Biochemist: An exposed isoleucine, flanked by hydrophobic and charged neighbours, marks this site on a Bacillota polymerase beta nucleotidyltransferase domain-containing protein.

The target is: MLEDVKGNKEMERIYSVDELRRILSPIFARYGVKRAILFGSYGRNCAVGKSDIDLLVDSGLRGLRFIEFTEELRGALGKDIDMFDVSHIEPHSRIELEIRETGVLFYEM

The starting minibinder is: MKKSIEEIVEEASKNSKHFGKVFLKVFEKAEKEKDLSDEELFIEILKAGAKAYKGDSESKEKFKKDVERKYPYAFPELEEEVKEILKELQ

Computed backbone of the complex, before any changes:
């Protein structure tokens, strides 16, 4: 069997939305996250192996707790998450428009 | 002789390319040993991280992205200081 070891090391797992909810919901609950919206390629249901996971959260977290939260999510998935918090979305930004166009409700406490 | 924040970050960075993990470990240790505010510790650890992760292109880009995406939400009043640190990474 011929496999490209370099290609295998560079491929990232594609998660279904249901898998993401199952893995991340207990963490969201522990940190008191109120609501999360999945957007971008996962929100459009067109994610591929290298697609980032884009999340908008209403977390109420600041300081070290926010960093702890994001590191726990990364550890649980084995991939980076592009995390945005509702407290700091700039009006009329590219990110705001993408969330409006592609966002789906992912989690609500 | 207690180690500097820079020395602690450099040692921790040899075991992880994920700066967020290094940040949390160093912050916990330094908070107990240094008479610095949380904001001062945050900035000192970021400065040390910028030095520790600039050595190869992949580590540098991962550090920049991690800092840009987390730290404005964690310490929004320090956004300008963070921008200055990131400028030094070229």

Structural biologist: Every structure and binding outcome here comes from prediction, with nothing measured.

Biochemist: What does the binder edit L24->I do?

Structural biologist: L24, in helix 2, rests against target I67, E68 and E71. The edit is expected to help, making this mutant the incumbent, the best design so far. Isoleucine keeps those contacts and adds target L64, so its branching probably suits the patch.

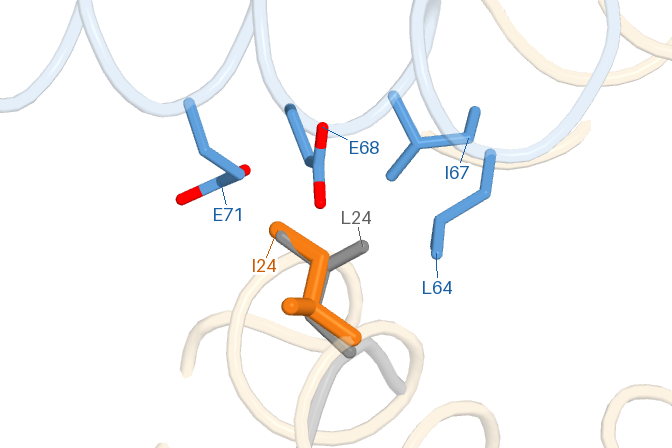
L24->I beside target L64, I67, E68 and E71, with the old side chain gray, the new orange and target residues blue. Here and below, any dashes link polar atoms that lie close in one sampled model; only those that persist from model to model count as bonds in the text.

Biochemist: And E28->D + K62->R + K70->E?

Structural biologist: E28 lies near target E68. In helix 4, K62 grazes target D80, while K70 touches target T70 and pairs with E71. The set is expected to hurt badly. Binder E70 pairs with target R74 but faces acidic E71, and binder H18 loses R74. I suspect the charge reversal, though it isn't isolated.

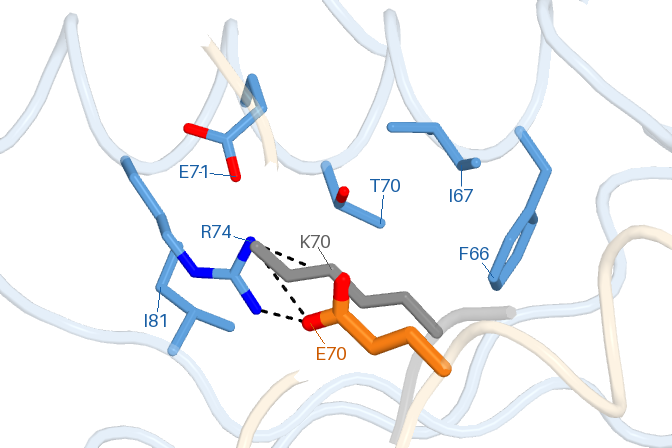
K70->E with target T70, E71 and R74.

Biochemist: What about K21->E + I24->L + E79->D?

Structural biologist: K21 sits near target R74, I24 covers the patch around target I67, and E79 has no steady partner. These edits are expected to hurt. Binder E21 bridges to R74 but approaches target E71, while L24 keeps the same neighbours. Undoing the isoleucine plausibly contributes.

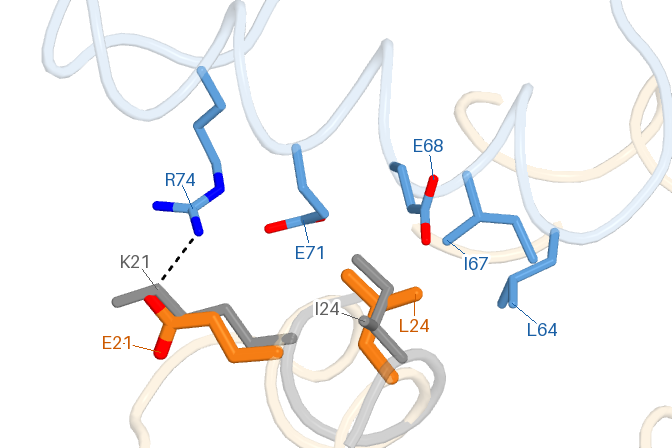
I24->L and K21->E with target L64, I67, E71 and R74.

Biochemist: How does H18->N + A52->L fare?

Structural biologist: Loop residue H18 leans on and hydrogen-bonds to target R74; A52, in helix 3, is off the interface. The pair is expected to hurt. Asparagine bonds to target E71 instead, and either that switch or leucine's bulk could be responsible.

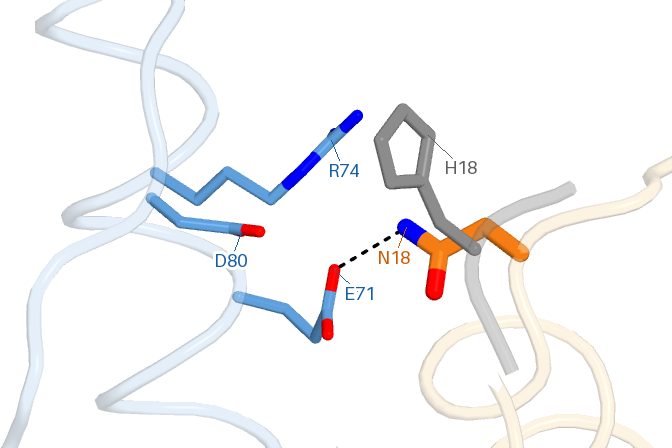
H18->N with target E71, R74 and D80.

Biochemist: And K65->E + A74->S?

Structural biologist: K65 brushes target D52 and D82. A74, ending helix 4, nestles against target G63, F66 and I67, with a backbone hydrogen bond to G63. The edits are expected to hurt severely, and no reliable binding arrangement emerges. Serine may be too polar there, or glutamate may repel the aspartates.

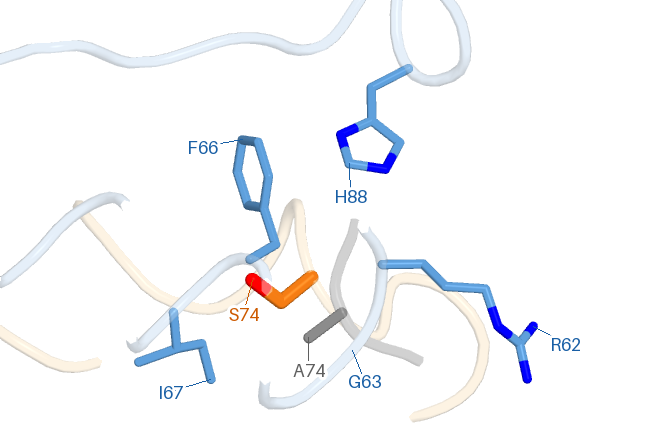
A74->S with target G63, F66 and I67.

Biochemist: What of K65->S + A74->L?

Structural biologist: The same contacts are at stake, and this too is expected to hurt greatly. The binder again cannot be placed with confidence. Position 74 may need something both small and nonpolar, but both mutants also remove K65.

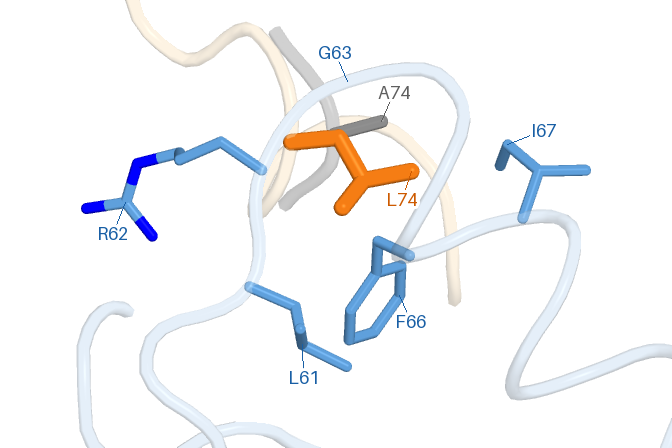
A74->L laid onto the earlier design's pose, with target G63, F66 and I67.

Biochemist: And E28->K alone?

Structural biologist: E28, in helix 2, faces the like charge of target E68. The edit is expected to make little difference, so the incumbent stays. Lysine forms a salt bridge with E68 and touches target L64, attractive contacts that bring no evident gain.

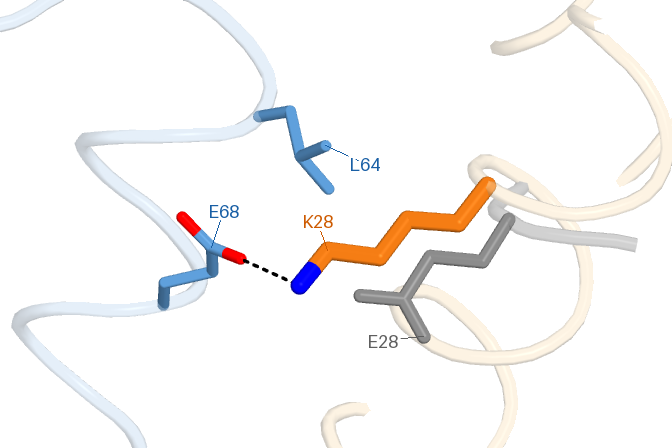
E28->K with target L64 and E68.

Biochemist: What about H18->N + E28->K + Y73->I?

Structural biologist: H18 holds target R74, E28 faces target E68, and Y73, in helix 4, lies across target F66, F84, D85 and H88. The combination is expected to help and becomes the incumbent. N18 bonds to target E71, K28 meets target L64 and E68, and I73 keeps the tyrosine's partners. The compact isoleucine may fit better, though the edits could depend on one another.

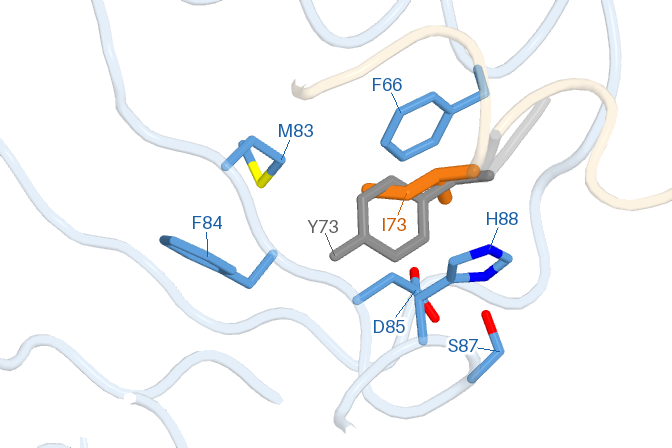
Y73->I with target F66, F84, D85 and H88.

Biochemist: And Y71->A + E88->L?

Structural biologist: Y71, in helix 4, touches target I67; E88, in helix 5, has no lasting contact. This pair is expected to help and is carried forward. Neither new residue engages the target, but binder R69, K70 and P72 gain target F84, F66 and H88 respectively, while I73 loses H88. Removing the ring perhaps lets helix 4 resettle, although leucine could also favor its own helix.

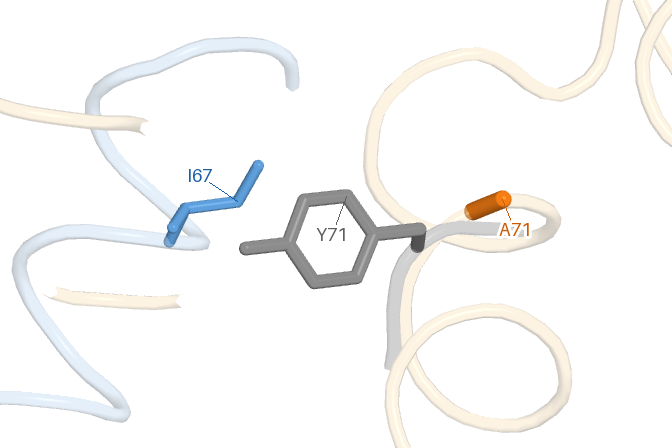
Y71->A with target I67.

Biochemist: How about K62->S + D66->F?

Structural biologist: K62 has no steady partner, while D66, in helix 4, pairs with target R74 near E71. The mutant is expected to be neutral and isn't kept. Phenylalanine reaches target I67, possibly offsetting the lost salt bridge.

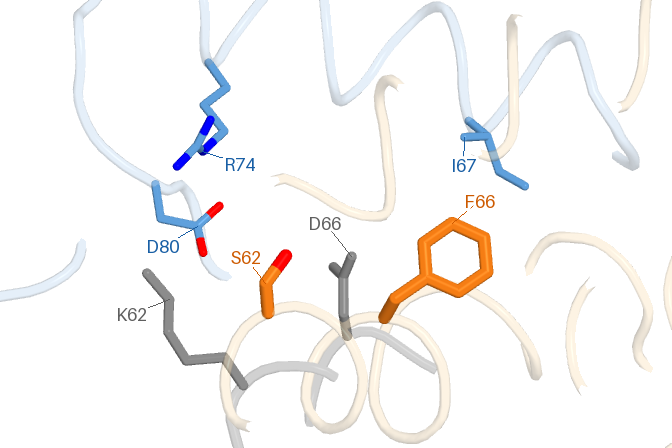
D66->F and K62->S with target I67, R74 and D80.

Biochemist: And D66->L + R69->P?

Structural biologist: D66 pairs with target R74, and R69 bridges to target D82 while lying against F84. Replacing both is expected to hurt sharply. Neither newcomer holds a target contact. Since position 66 tolerates phenylalanine, proline is the likelier cause, removing a salt bridge and probably distorting helix 4.

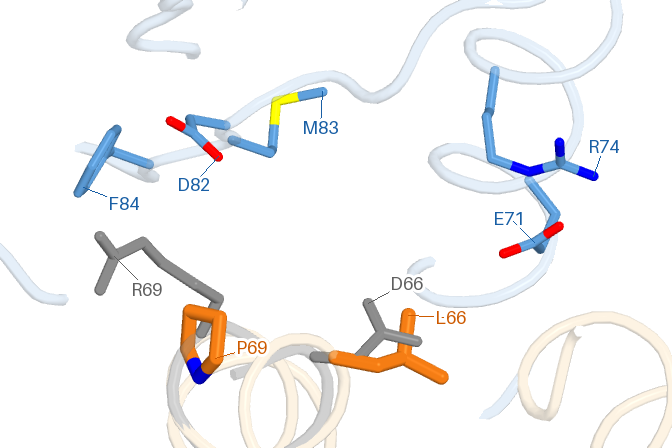
R69->P and D66->L with target R74, D82 and F84.

Biochemist: What does N15->K + E58->K do?

Structural biologist: These positions, in helices 1 and 4, lie off the interface. Predicted binding hardly changes, and the incumbent stands. Neither lysine finds a target partner, which probably explains it.

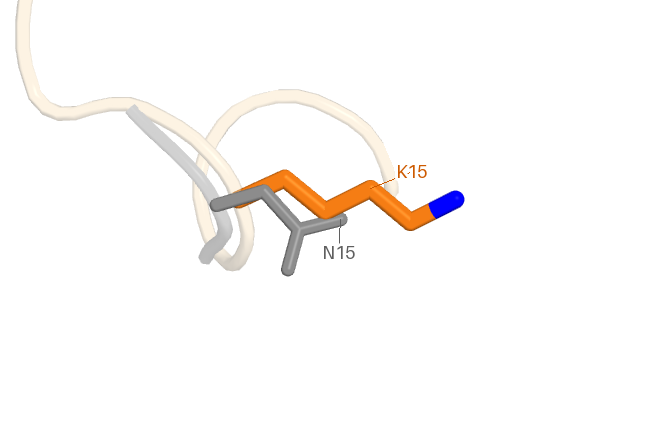
N15->K, with no target residue near enough to draw.

Biochemist: And G20->Y + I73->Q?

Structural biologist: G20, in helix 2, skims target I67 and E71; I73 rests on target F66 and D85. This is expected to hurt considerably. The binder shifts, with Y20 against target E71 and R74, and Q73 against target S87 and H88. Added bulk at 20 or lost hydrophobicity at 73 could drive that.

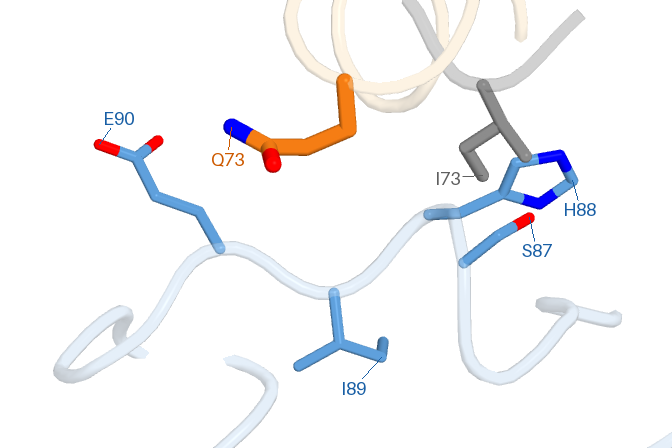
I73->Q with target S87 and H88, the old binder laid onto the new pose.

Biochemist: What about K21->E + E33->Y + K64->I?

Structural biologist: Only K21 reaches the target, lightly, at E71. The trio is expected to hurt. Binder F42 gains target I67, but N18 and K28 lose their contacts. Repulsion between the new E21 and target E71 may contribute, as in the earlier mutant carrying it.

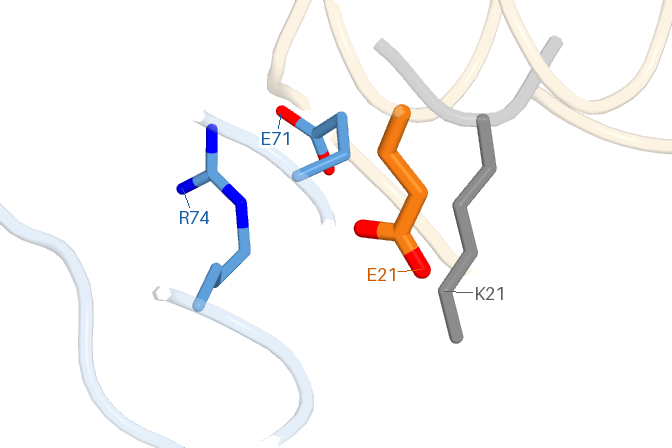
K21->E with target E71 and R74.

Biochemist: And G20->Q + K28->Y + F75->I?

Structural biologist: G20 skims target I67 and E71, K28 engages target L64 and E68, and loop residue F75 covers target G63. The edits are expected to hurt heavily, leaving no trustworthy pose. Crowding at 20 would fit the tyrosine result, but any of them could matter.

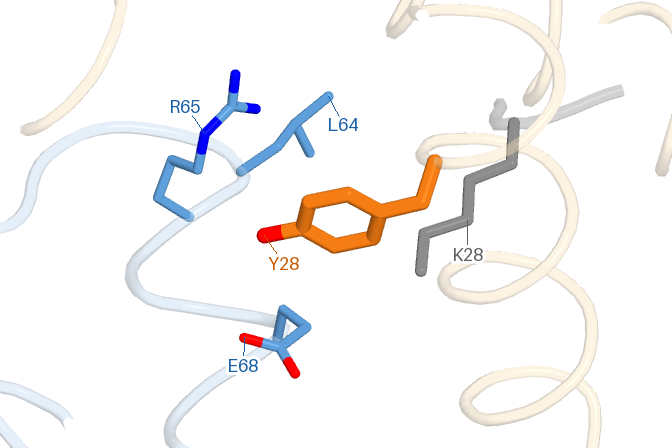
K28->Y with target L64, R65 and E68.

Biochemist: How does M1->S + I43->L + D66->F fare?

Structural biologist: M1 and I43 lack steady target contacts, and D66 pairs with target R74. The set is expected neither to help nor to hurt, so it is left behind. Phenylalanine again meets target I67, suggesting that salt bridge is replaceable.

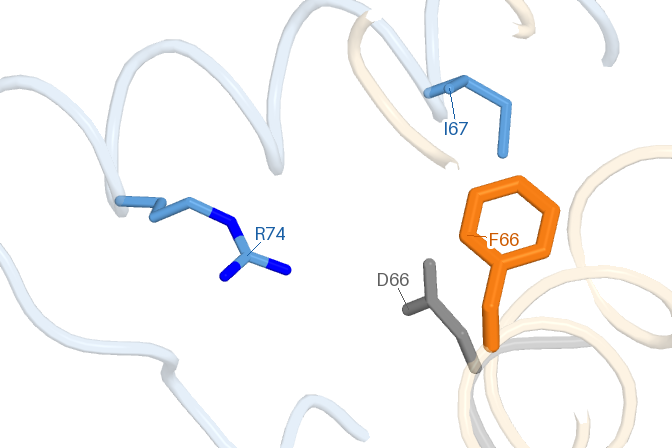
D66->F with target I67 and R74.

Biochemist: And F27->L + E77->H?

Structural biologist: F27, in helix 2, presses on target L64, and loop residue E77 pairs with target R62. This is expected to hurt a great deal. Leucine scarcely reaches L64, histidine loses R62, and binder N18 and K28 lose their partners. Either edit could loosen the fit.

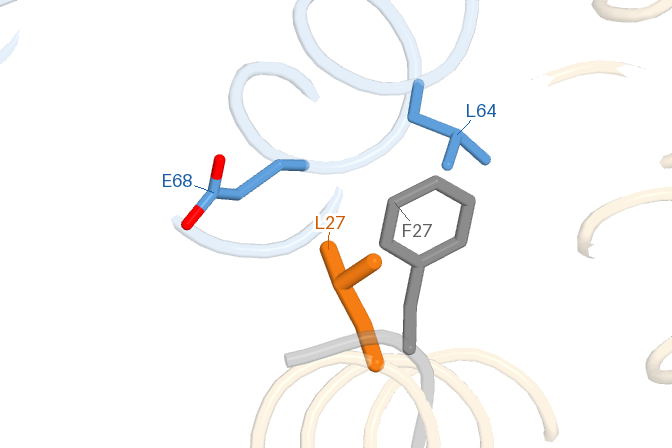
F27->L with target L64 and E68, the old binder laid onto the new pose.

Biochemist: What about F27->V + P76->I?

Structural biologist: F27 meets target L64, and P76, in the loop, touches target R62. These edits are also expected to hurt badly. Valine still contacts L64, but isoleucine loses R62, and binder N18, K28 and R69 shed contacts. Both smaller residues at 27 fare poorly, though each comes with a loop edit that might be responsible.

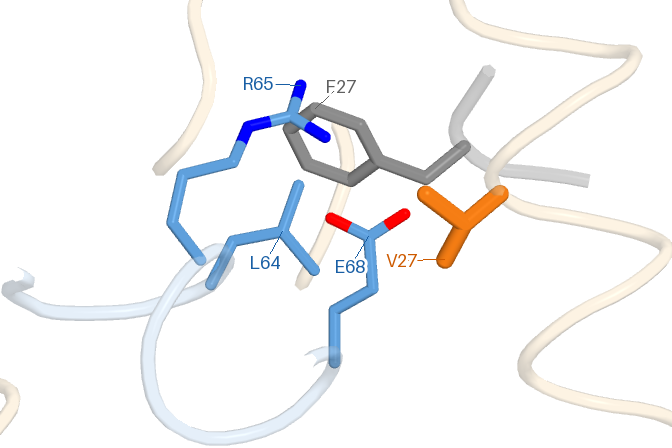
F27->V with target L64, R65 and E68, the old binder laid onto the new pose.

Biochemist: Which design comes out best?

Structural biologist: The incumbent carrying H18->N + L24->I + E28->K + Y71->A + Y73->I + E88->L. It is predicted to bind far better than the start, with a confidently modelled interface.

Its sequence is: MKKSIEEIVEEASKNSKNFGKVFIKVFKKAEKEKDLSDEELFIEILKAGAKAYKGDSESKEKFKKDVERKAPIAFPELEEEVKEILKLLQ

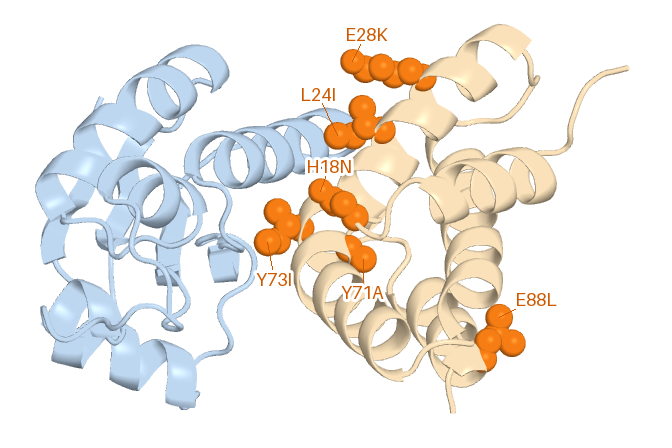
The whole final complex, target pale blue and binder pale orange, with side chains that differ from the start as orange spheres.

Biochemist: So what does this target want?

Structural biologist: The predictions favor hydrophobic cover for target L64 and I67 from binder F23, I24 and F27, with isoleucine over leucine at 24 and probably a large ring at 27. Around target G63 and F66, they favor nonpolar I73 and F75, with a small A74 making the backbone hydrogen bond. Binder position 71 needs no ring.

At the rim, the favored design pairs binder K65, R69, K70 and E77 with target D52, D82, E71 and R62 respectively, while salt bridges from binder 28 and 66 seem optional. The predictions disfavor bulk at binder 20 or 74, acids at 21 or 70, proline at 69 and changes to the loop at 75 to 77, though these warnings all rest on combined edits.